# A minibinder against a META domain-containing protein

The surface this binder covers runs from a set of β-strands to an adjoining loop rich in methionine. It belongs to a META domain-containing protein from Micrococcaceae, and the 94-residue minibinder lays its second and third helices across it. Every structure and binding outcome described here is computed, not measured.

Target sequence: MKIVELVWGMRRIPFFRSWAIFMMLASSCAISGGKSQDPTGLWGQQEQGQPWLKLFKEGKAAGSDGCNNLMSTWSQEAEKISFSAMASTMMYCHGVDTWLSTADHATIQDGSLLVFDANDQQIGTLPRGER

Starting binder: NHHFTEKELEEEIKKLMKEVKRFYKHLLENLKDERERRIAASDGIMYLQLLEIALEDKDEDLYRDVAQQFEDFKEMFRGSSPENRKIYEEWAAQ

Predicted complex (target, then binder):
Amino acid sequence: MKIVELVWGMRRIPFFRSWAIFMMLASSCAISGGKSQDPTGLWGQQEQGQPWLKLFKEGKAAGSDGCNNLMSTWSQEAEKISFSAMASTMMYCHGVDTWLSTADHATIQDGSLLVFDANDQQIGTLPRGER
Amino acid sequence: NHHFTEKELEEEIKKLMKEVKRFYKHLLENLKDERERRIAASDGIMYLQLLEIALEDKDEDLYRDVAQQFEDFKEMFRGSSPENRKIYEEWAAQ
């Protein structure tokens, strides 16, 4: 077995066609290098039993996990929004999924906030709120 | 009702802050368990900090959410044990 044959075996594509494919991938990378989106405002719905998060311009965050009020701070580096550990009030609400209380960081995609825990597991999504 | 004037909202927020302070001070004076007192102190501070944000930003929706959560906590506390019910009733009678 020849290492060159295995590596180049899929390269029956002429150099110019391979270069065009490479340039299309580079164009995709340029698109992904776009501007950070503004995370301030309401995410989710401020309704009883619903999770929501409001991000303030000064870096404060307030919200609810559907049961307890939440408070945090946020910062943004590129596309990543990072939260300090969520402080919460300590009420019990049986039957409420309080997933937002474990939020660690988030990204904005298609007008929604995709929320992740400290293990980089996506734990939920909050649509952009109108208030 | 859903739309306070700015002055009315500020007065309502300050009124709620006073009630939150009074309620949690009462809990700290009457709860026997040290862990429960620490939780009460932490929750009281958090409600006051949320209301300070609502006051600074003139955020009526945040005020209303905190007011509702505080009422829900008081009702849960009142119902959690006979001892806590008595503590609540003494506070409410003041």

Helix 2 of the binder stretches from target Thr89 and Met90 in the loop, over Met71, to Phe56 and Lys60 on the strands. Helix 3 meets target Trp52, Asn69 and Met91. Each round mutates the reference, the best design so far, and mutations are carried forward only when they improve on it.

## Helix 2, from the loop to the strands

Round 1 makes Asp43Glu in the starting binder. Asp43 rests against target Thr89 and hydrogen-bonds to the backbone of Met90. The modeled complex suggests that the mutation leaves binding about the same, so the reference stands. Glutamate keeps both interactions and adds packing against Met90, while the pose shifts. Either acid seems able to serve this backbone contact.

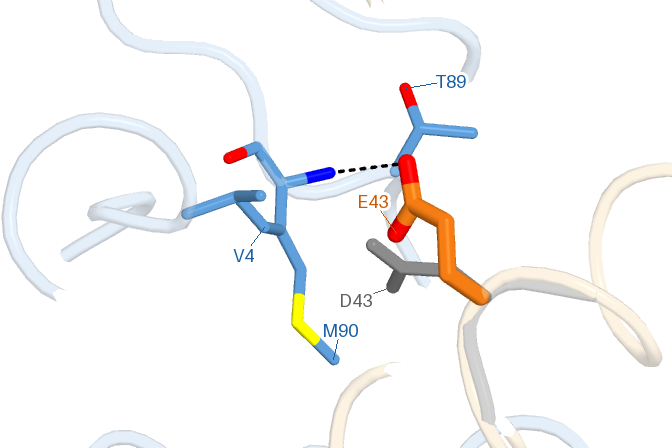
Asp43Glu beside target Thr89 and Met90, with the old binder laid onto the new pose, the old side chain gray, the new one orange and target residues blue. Dashes in these pictures mark polar contacts in a single prediction; the description keeps to bonds found in a majority of the models.

Round 2 tries Leu50Phe, where the leucine sits on target Ala62, Asn69 and Met71 in the strands. Per the model, this probably lowers affinity sharply, and leucine stays. The variant cannot be placed on the target with confidence, so there are no new contacts to interpret. A plausible reading is that a broad, rigid ring does not fit where the helix lies close to the strands.

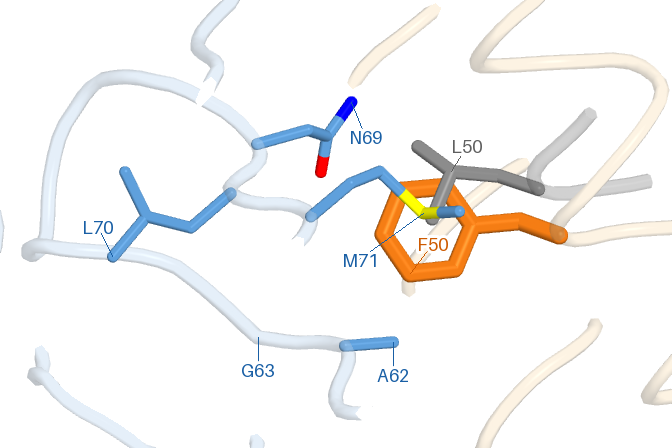
Leu50Phe with target Ala62, Asn69, Leu70 and Met71.

## Helix 3 and the methionine loop

Round 3 makes Phe73Ser on helix 3, replacing a ring that leans on target Met91. Put simply, the binder is predicted to stick more tightly, and this variant becomes the reference. Serine only grazes Met91, and elsewhere binder Asp57 gains a salt bridge to target Lys60. The ring may have crowded the loop, so that removing it lets the binder settle better.

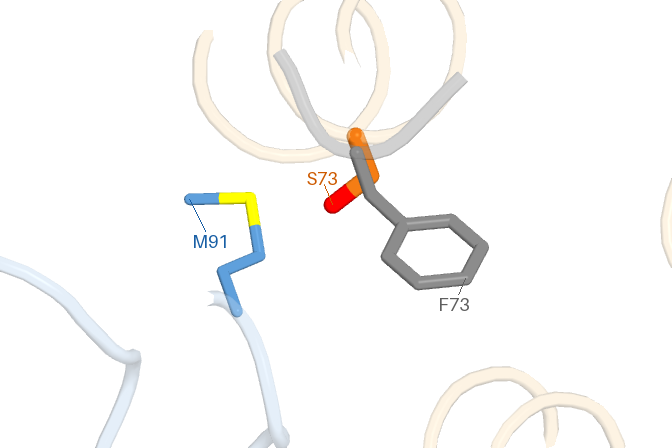
Phe73Ser next to target Met91.

In round 4 the mutation is Val66Ala, at a helix 3 residue in only faint contact with target Asn69. Introduced into this binder, it is a predicted setback and is dropped. Alanine brushes Asn69 just as lightly, but binder Leu50 loses its packing on target Ala62, and the bridge from binder Asp57 to target Lys60 goes. Valine may help hold the two helices in position.

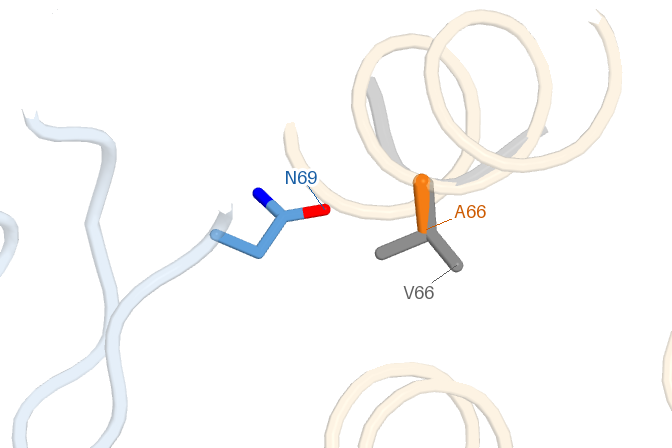
Val66Ala near target Asn69.

Round 5 combines Ile39Tyr/Gln68Asn/Ser73Leu. Ile39 on helix 2 lies against target Met90, Gln68 on helix 3 has no lasting partner on the target, and Ser73 skims Met91. Adding these mutations should make binding much weaker, and none is kept. Tyr39 still meets Met90, Asn68 remains unengaged, and Leu73 now presses on Met91, while the two contacts lost in round 4 disappear again. Extra bulk against the loop could be displacing the binder, but no single mutation can be blamed.

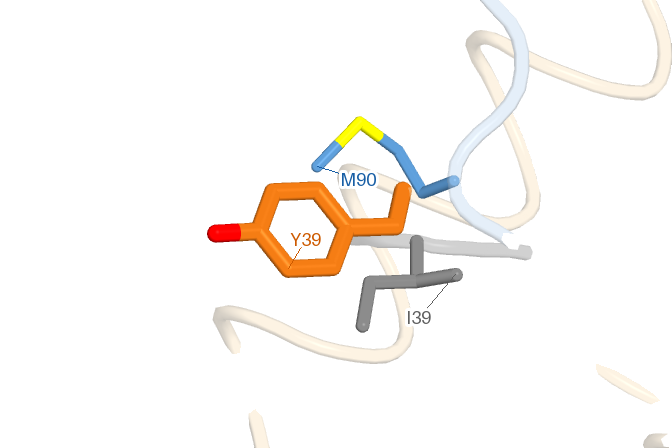
Ile39Tyr beside target Met90.

## The charged rim and the middle of helix 2

Round 6 brings in Gln49Trp/Asp57Trp/Asp61Tyr. On helix 2, Gln49 touches target Met71, and Asp57 lies on Phe56, pairing with Lys60 close to the like-charged Glu58. On helix 3, Asp61 forms a salt bridge with target Arg131. One would expect this variant to bind far more weakly than the reference, which stays in place.

Trp49 covers target Lys60 and Met71, Trp57 keeps Phe56, and Tyr61 meets Gln46 and Trp52 while hydrogen-bonding to the Glu47 backbone. Both salt bridges are gone, however, and binder Glu56 now sits near target Glu58. Aromatic packing seems a poor trade for charge pairing here, although the three effects cannot be separated.

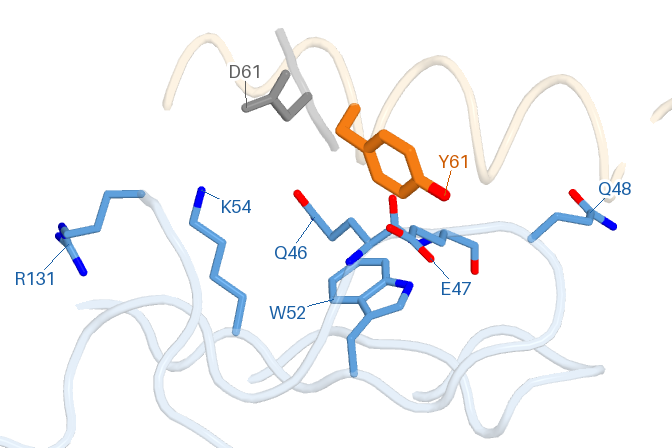
Asp61Tyr among target Gln46, Glu47, Trp52 and Arg131.

Round 7 makes Met46Ala in the middle of helix 2. The methionine spans strand and loop, touching target Leu70, Met71, Ala87, Ser88 and Thr89. The modeled complex suggests much looser binding, and the mutation is discarded. Alanine retains only a glancing contact with Thr89, probably leaving an unfilled space at the center of the interface.

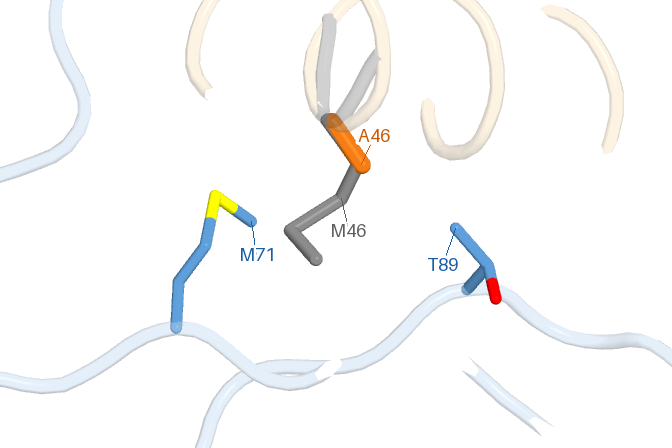
Met46Ala with target Met71 and Thr89, the old binder laid onto the new pose.

Round 8 tests Glu56Met near the end of helix 2, where the glutamate in this reference just reaches target Lys60. Per the model, affinity is probably unaltered, and glutamate remains. Methionine makes an equally marginal contact with Lys60, so there appears to be little to lose or gain.

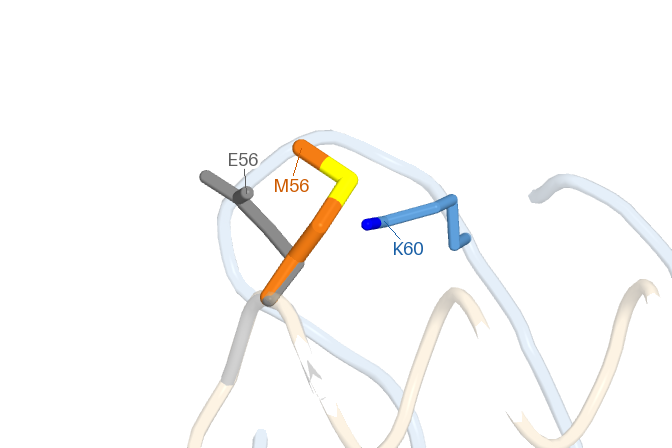
Glu56Met near target Lys60.

Round 9 makes Met46His, replacing the side chain that lies between target Leu70 and Met71 and the loop from Ala87 to Thr89. The binder is predicted to stick far less tightly, so the reference is unchanged. Histidine touches all of those residues and also target Asn69, whose backbone it hydrogen-bonds, while binder Asp57 loses its bridge to target Lys60. Burying a polar ring may cost more in lost hydration than the hydrogen bond repays.

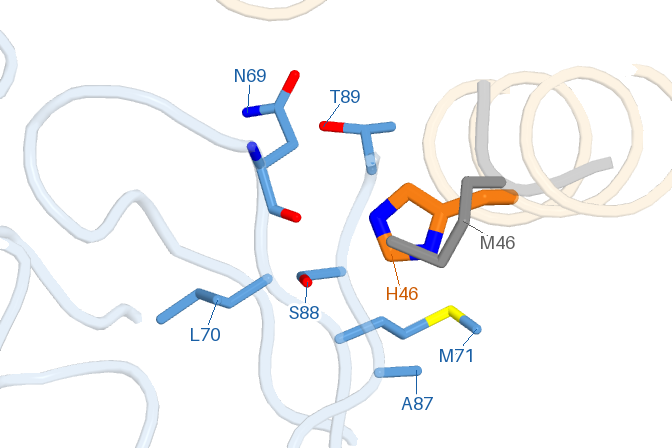
Met46His amid target Asn69, Leu70, Met71, Ala87, Ser88 and Thr89.

## Around target Trp52 and Lys60

Round 10 introduces Asp65Asn on helix 3, where the aspartate rests on target Trp52. In this binder it is a computed improvement, and the variant becomes the reference. Asparagine keeps Trp52 and hydrogen-bonds to target Asn69, a bond that aspartate makes in the starting model but not in the outgoing reference. A neutral amide is probably easier to tuck against an indole than a carboxylate is. The bridge from binder Asp57 to target Lys60 is lost here too, so it does not appear essential.

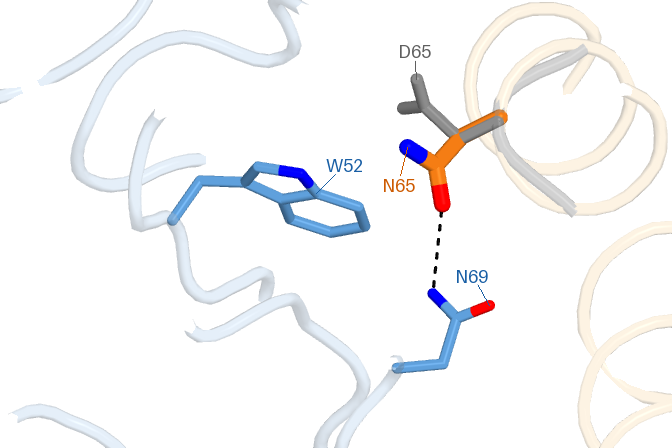
Asp65Asn with target Trp52 and Asn69, the old binder laid onto the new pose.

Round 11 changes the same position with Asn65Glu, replacing the amide that contacts target Trp52 and Asn69. This should make binding weaker, and asparagine is retained. Glutamate preserves both the packing and the hydrogen bond, and binder Ile53 even gains contact with target Met71, so the contacts alone do not explain the result. Since both acids rank below asparagine, negative charge is the likely liability.

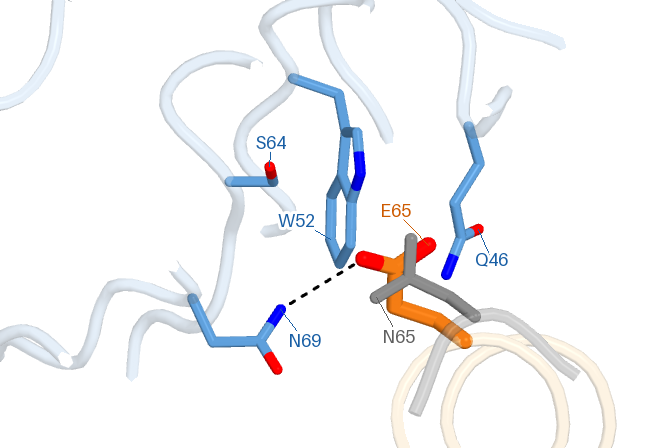
Asn65Glu among target Gln46, Trp52, Ser64 and Asn69.

Round 12 tries Glu56Tyr. In the present reference, Glu56 forms a salt bridge with target Lys60. One would expect the variant to bind about as tightly, and it is not adopted. Tyrosine gives up the bridge and lies against target Glu58 instead. Taken with the methionine result, this suggests a tolerant position at the rim.

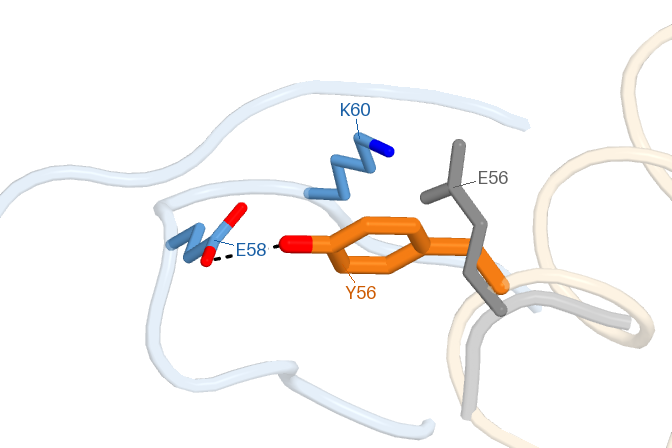
Glu56Tyr with target Glu58 and Lys60.

## Target Met91 and the N-terminal helix

Round 13 makes Ser73Ile, where the serine now sits against target Met91. The modeled complex suggests that binding loosens greatly, so serine stays. Isoleucine also contacts Met91, which gives no direct explanation. Still, phenylalanine and isoleucine each rank below serine, and the leucine-containing variant of round 5 fits the same pattern. There may simply be too little room for a large hydrophobic side chain.

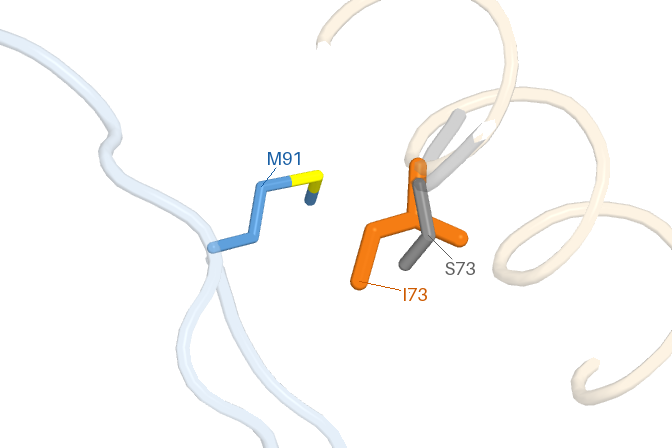
Ser73Ile next to target Met91.

Round 14 tests Ala41Glu on helix 2, where the alanine lightly brushes Trp8 in the target's N-terminal helix. Per the model, this probably does not alter affinity, and the reference holds. Glutamate makes no persistent contact with the target and presumably points into solvent.

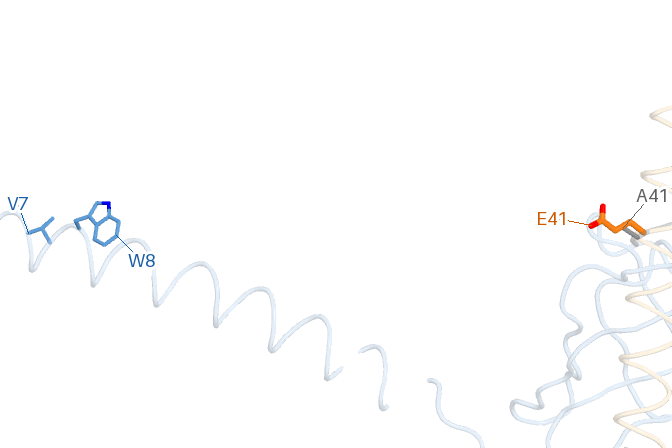
Ala41Glu near target Val7 and Trp8.

Round 15 puts the opposite charge in place of that same alanine beside target Trp8, with Ala41Arg. The binder is predicted to stick much as before, and alanine is kept. Arginine also finds no stable partner on the target. Indifference to both charges suggests that this position contributes little.

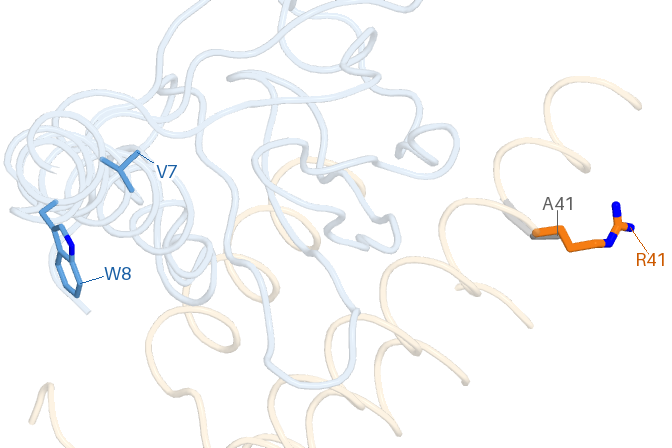
Ala41Arg near target Val7 and Trp8.

## The loop from target Ala87 to Tyr92

Round 16 makes Met46Ile, at the methionine that touches target Leu70, Met71, Ala87, Ser88 and Thr89. Introduced into this binder, it is a predicted improvement and gives the new reference. Isoleucine keeps the three loop residues but lets go of Leu70 and Met71. Set beside alanine and histidine, it suggests that the site needs moderate nonpolar bulk. A branched side chain with less flexibility to lose may supply that better than methionine, despite its shorter reach.

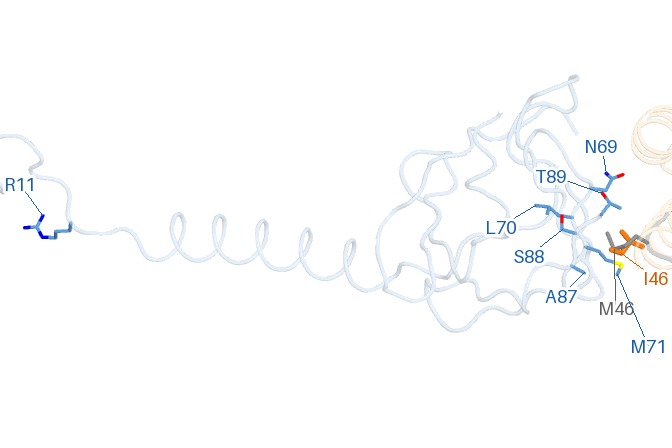
Met46Ile with target Leu70, Met71, Ala87, Ser88 and Thr89.

Round 17 combines Gln69Asn/Asp72Arg/Met76Gln along helix 3. Binder Gln69 hydrogen-bonds to the backbone of target Cys67 and touches target Asn69. Asp72 lies on target Met91, and Met76 on Met91 and Tyr92. Adding the three should make binding tighter, and they all pass into the reference.

Binder Asn69 now hydrogen-bonds to target Asn69 and packs against both it and Met91. Arg72 takes over the bond to the Cys67 backbone, Gln76 bonds to the Tyr92 backbone, and both stay on Met91. The unchanged binder Gln68 also gains packing and a hydrogen bond with target Gln48. This wider polar network plausibly accounts for the gain, but the credit belongs to the set.

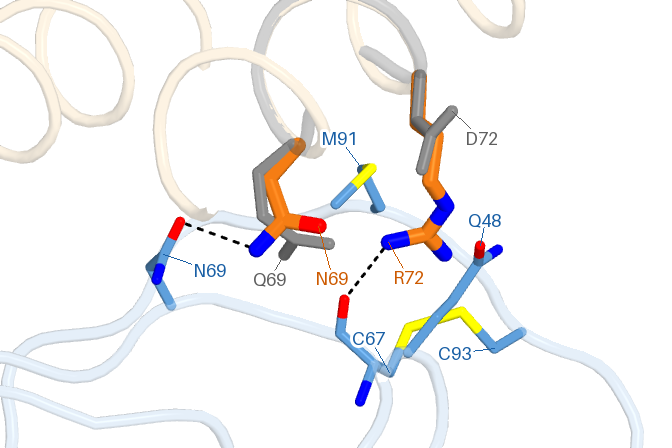
Gln69Asn and Asp72Arg with target Gln48, Cys67, Asn69 and Met91, the old binder laid onto the new pose.

## Helix 1 of the binder

Round 18 tries Leu28Arg, where the leucine lies against target Val4 and Trp8. One would expect this variant to bind about as tightly as the reference, so leucine remains. Arginine holds no steady contact with the target. Losing the packing at no evident cost suggests that this part of the N-terminal helix is peripheral.

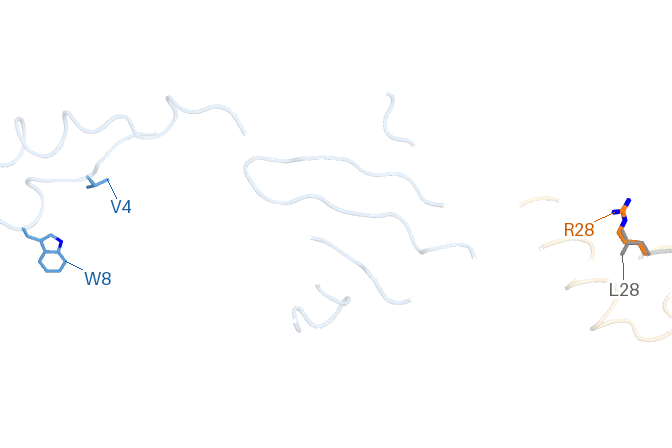
Leu28Arg near target Val4 and Trp8.

## The interface as a whole

The best design is the round 17 reference, which carries Met46Ile/Asp65Asn/Gln69Asn/Asp72Arg/Phe73Ser/Met76Gln. Its predicted binding is far better than that of the start, and its interface is modeled with confidence.

Final binder: NHHFTEKELEEEIKKLMKEVKRFYKHLLENLKDERERRIAASDGIIYLQLLEIALEDKDEDLYRNVAQNFERSKEQFRGSSPENRKIYEEWAAQ

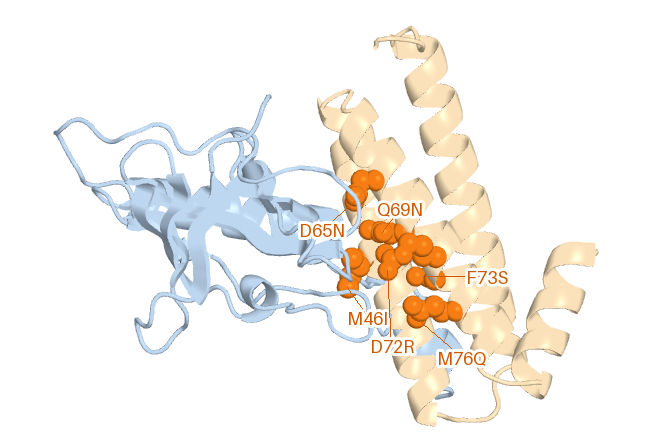
The final complex, with the target pale blue, the binder pale orange and the side chains that differ from the start as orange spheres.

On helix 2, the predictions favor medium-sized aliphatic side chains at the center: isoleucine at 46 against target Ala87 to Thr89, and leucine at 50 on the strands. Alanine or histidine at 46 and phenylalanine at 50 are strongly disfavored. Either acid at 43 can reach the backbone of target Met90.

On helix 3, they favor a largely polar face. That means a neutral asparagine at 65 beside target Trp52, a small serine at 73 beside target Met91, and binder Asn69, Arg72 and Gln76 together, bonding to target Asn69 and to loop backbone. Acids at 65, bulky hydrophobics at 73 and trimming Val66 to alanine all lower predicted binding.

At the edges, binder positions 28, 41 and 56 accept the substitutions tried, whereas the predictions favor keeping the polar set at 49, 57 and 61 over replacing it wholesale with aromatics.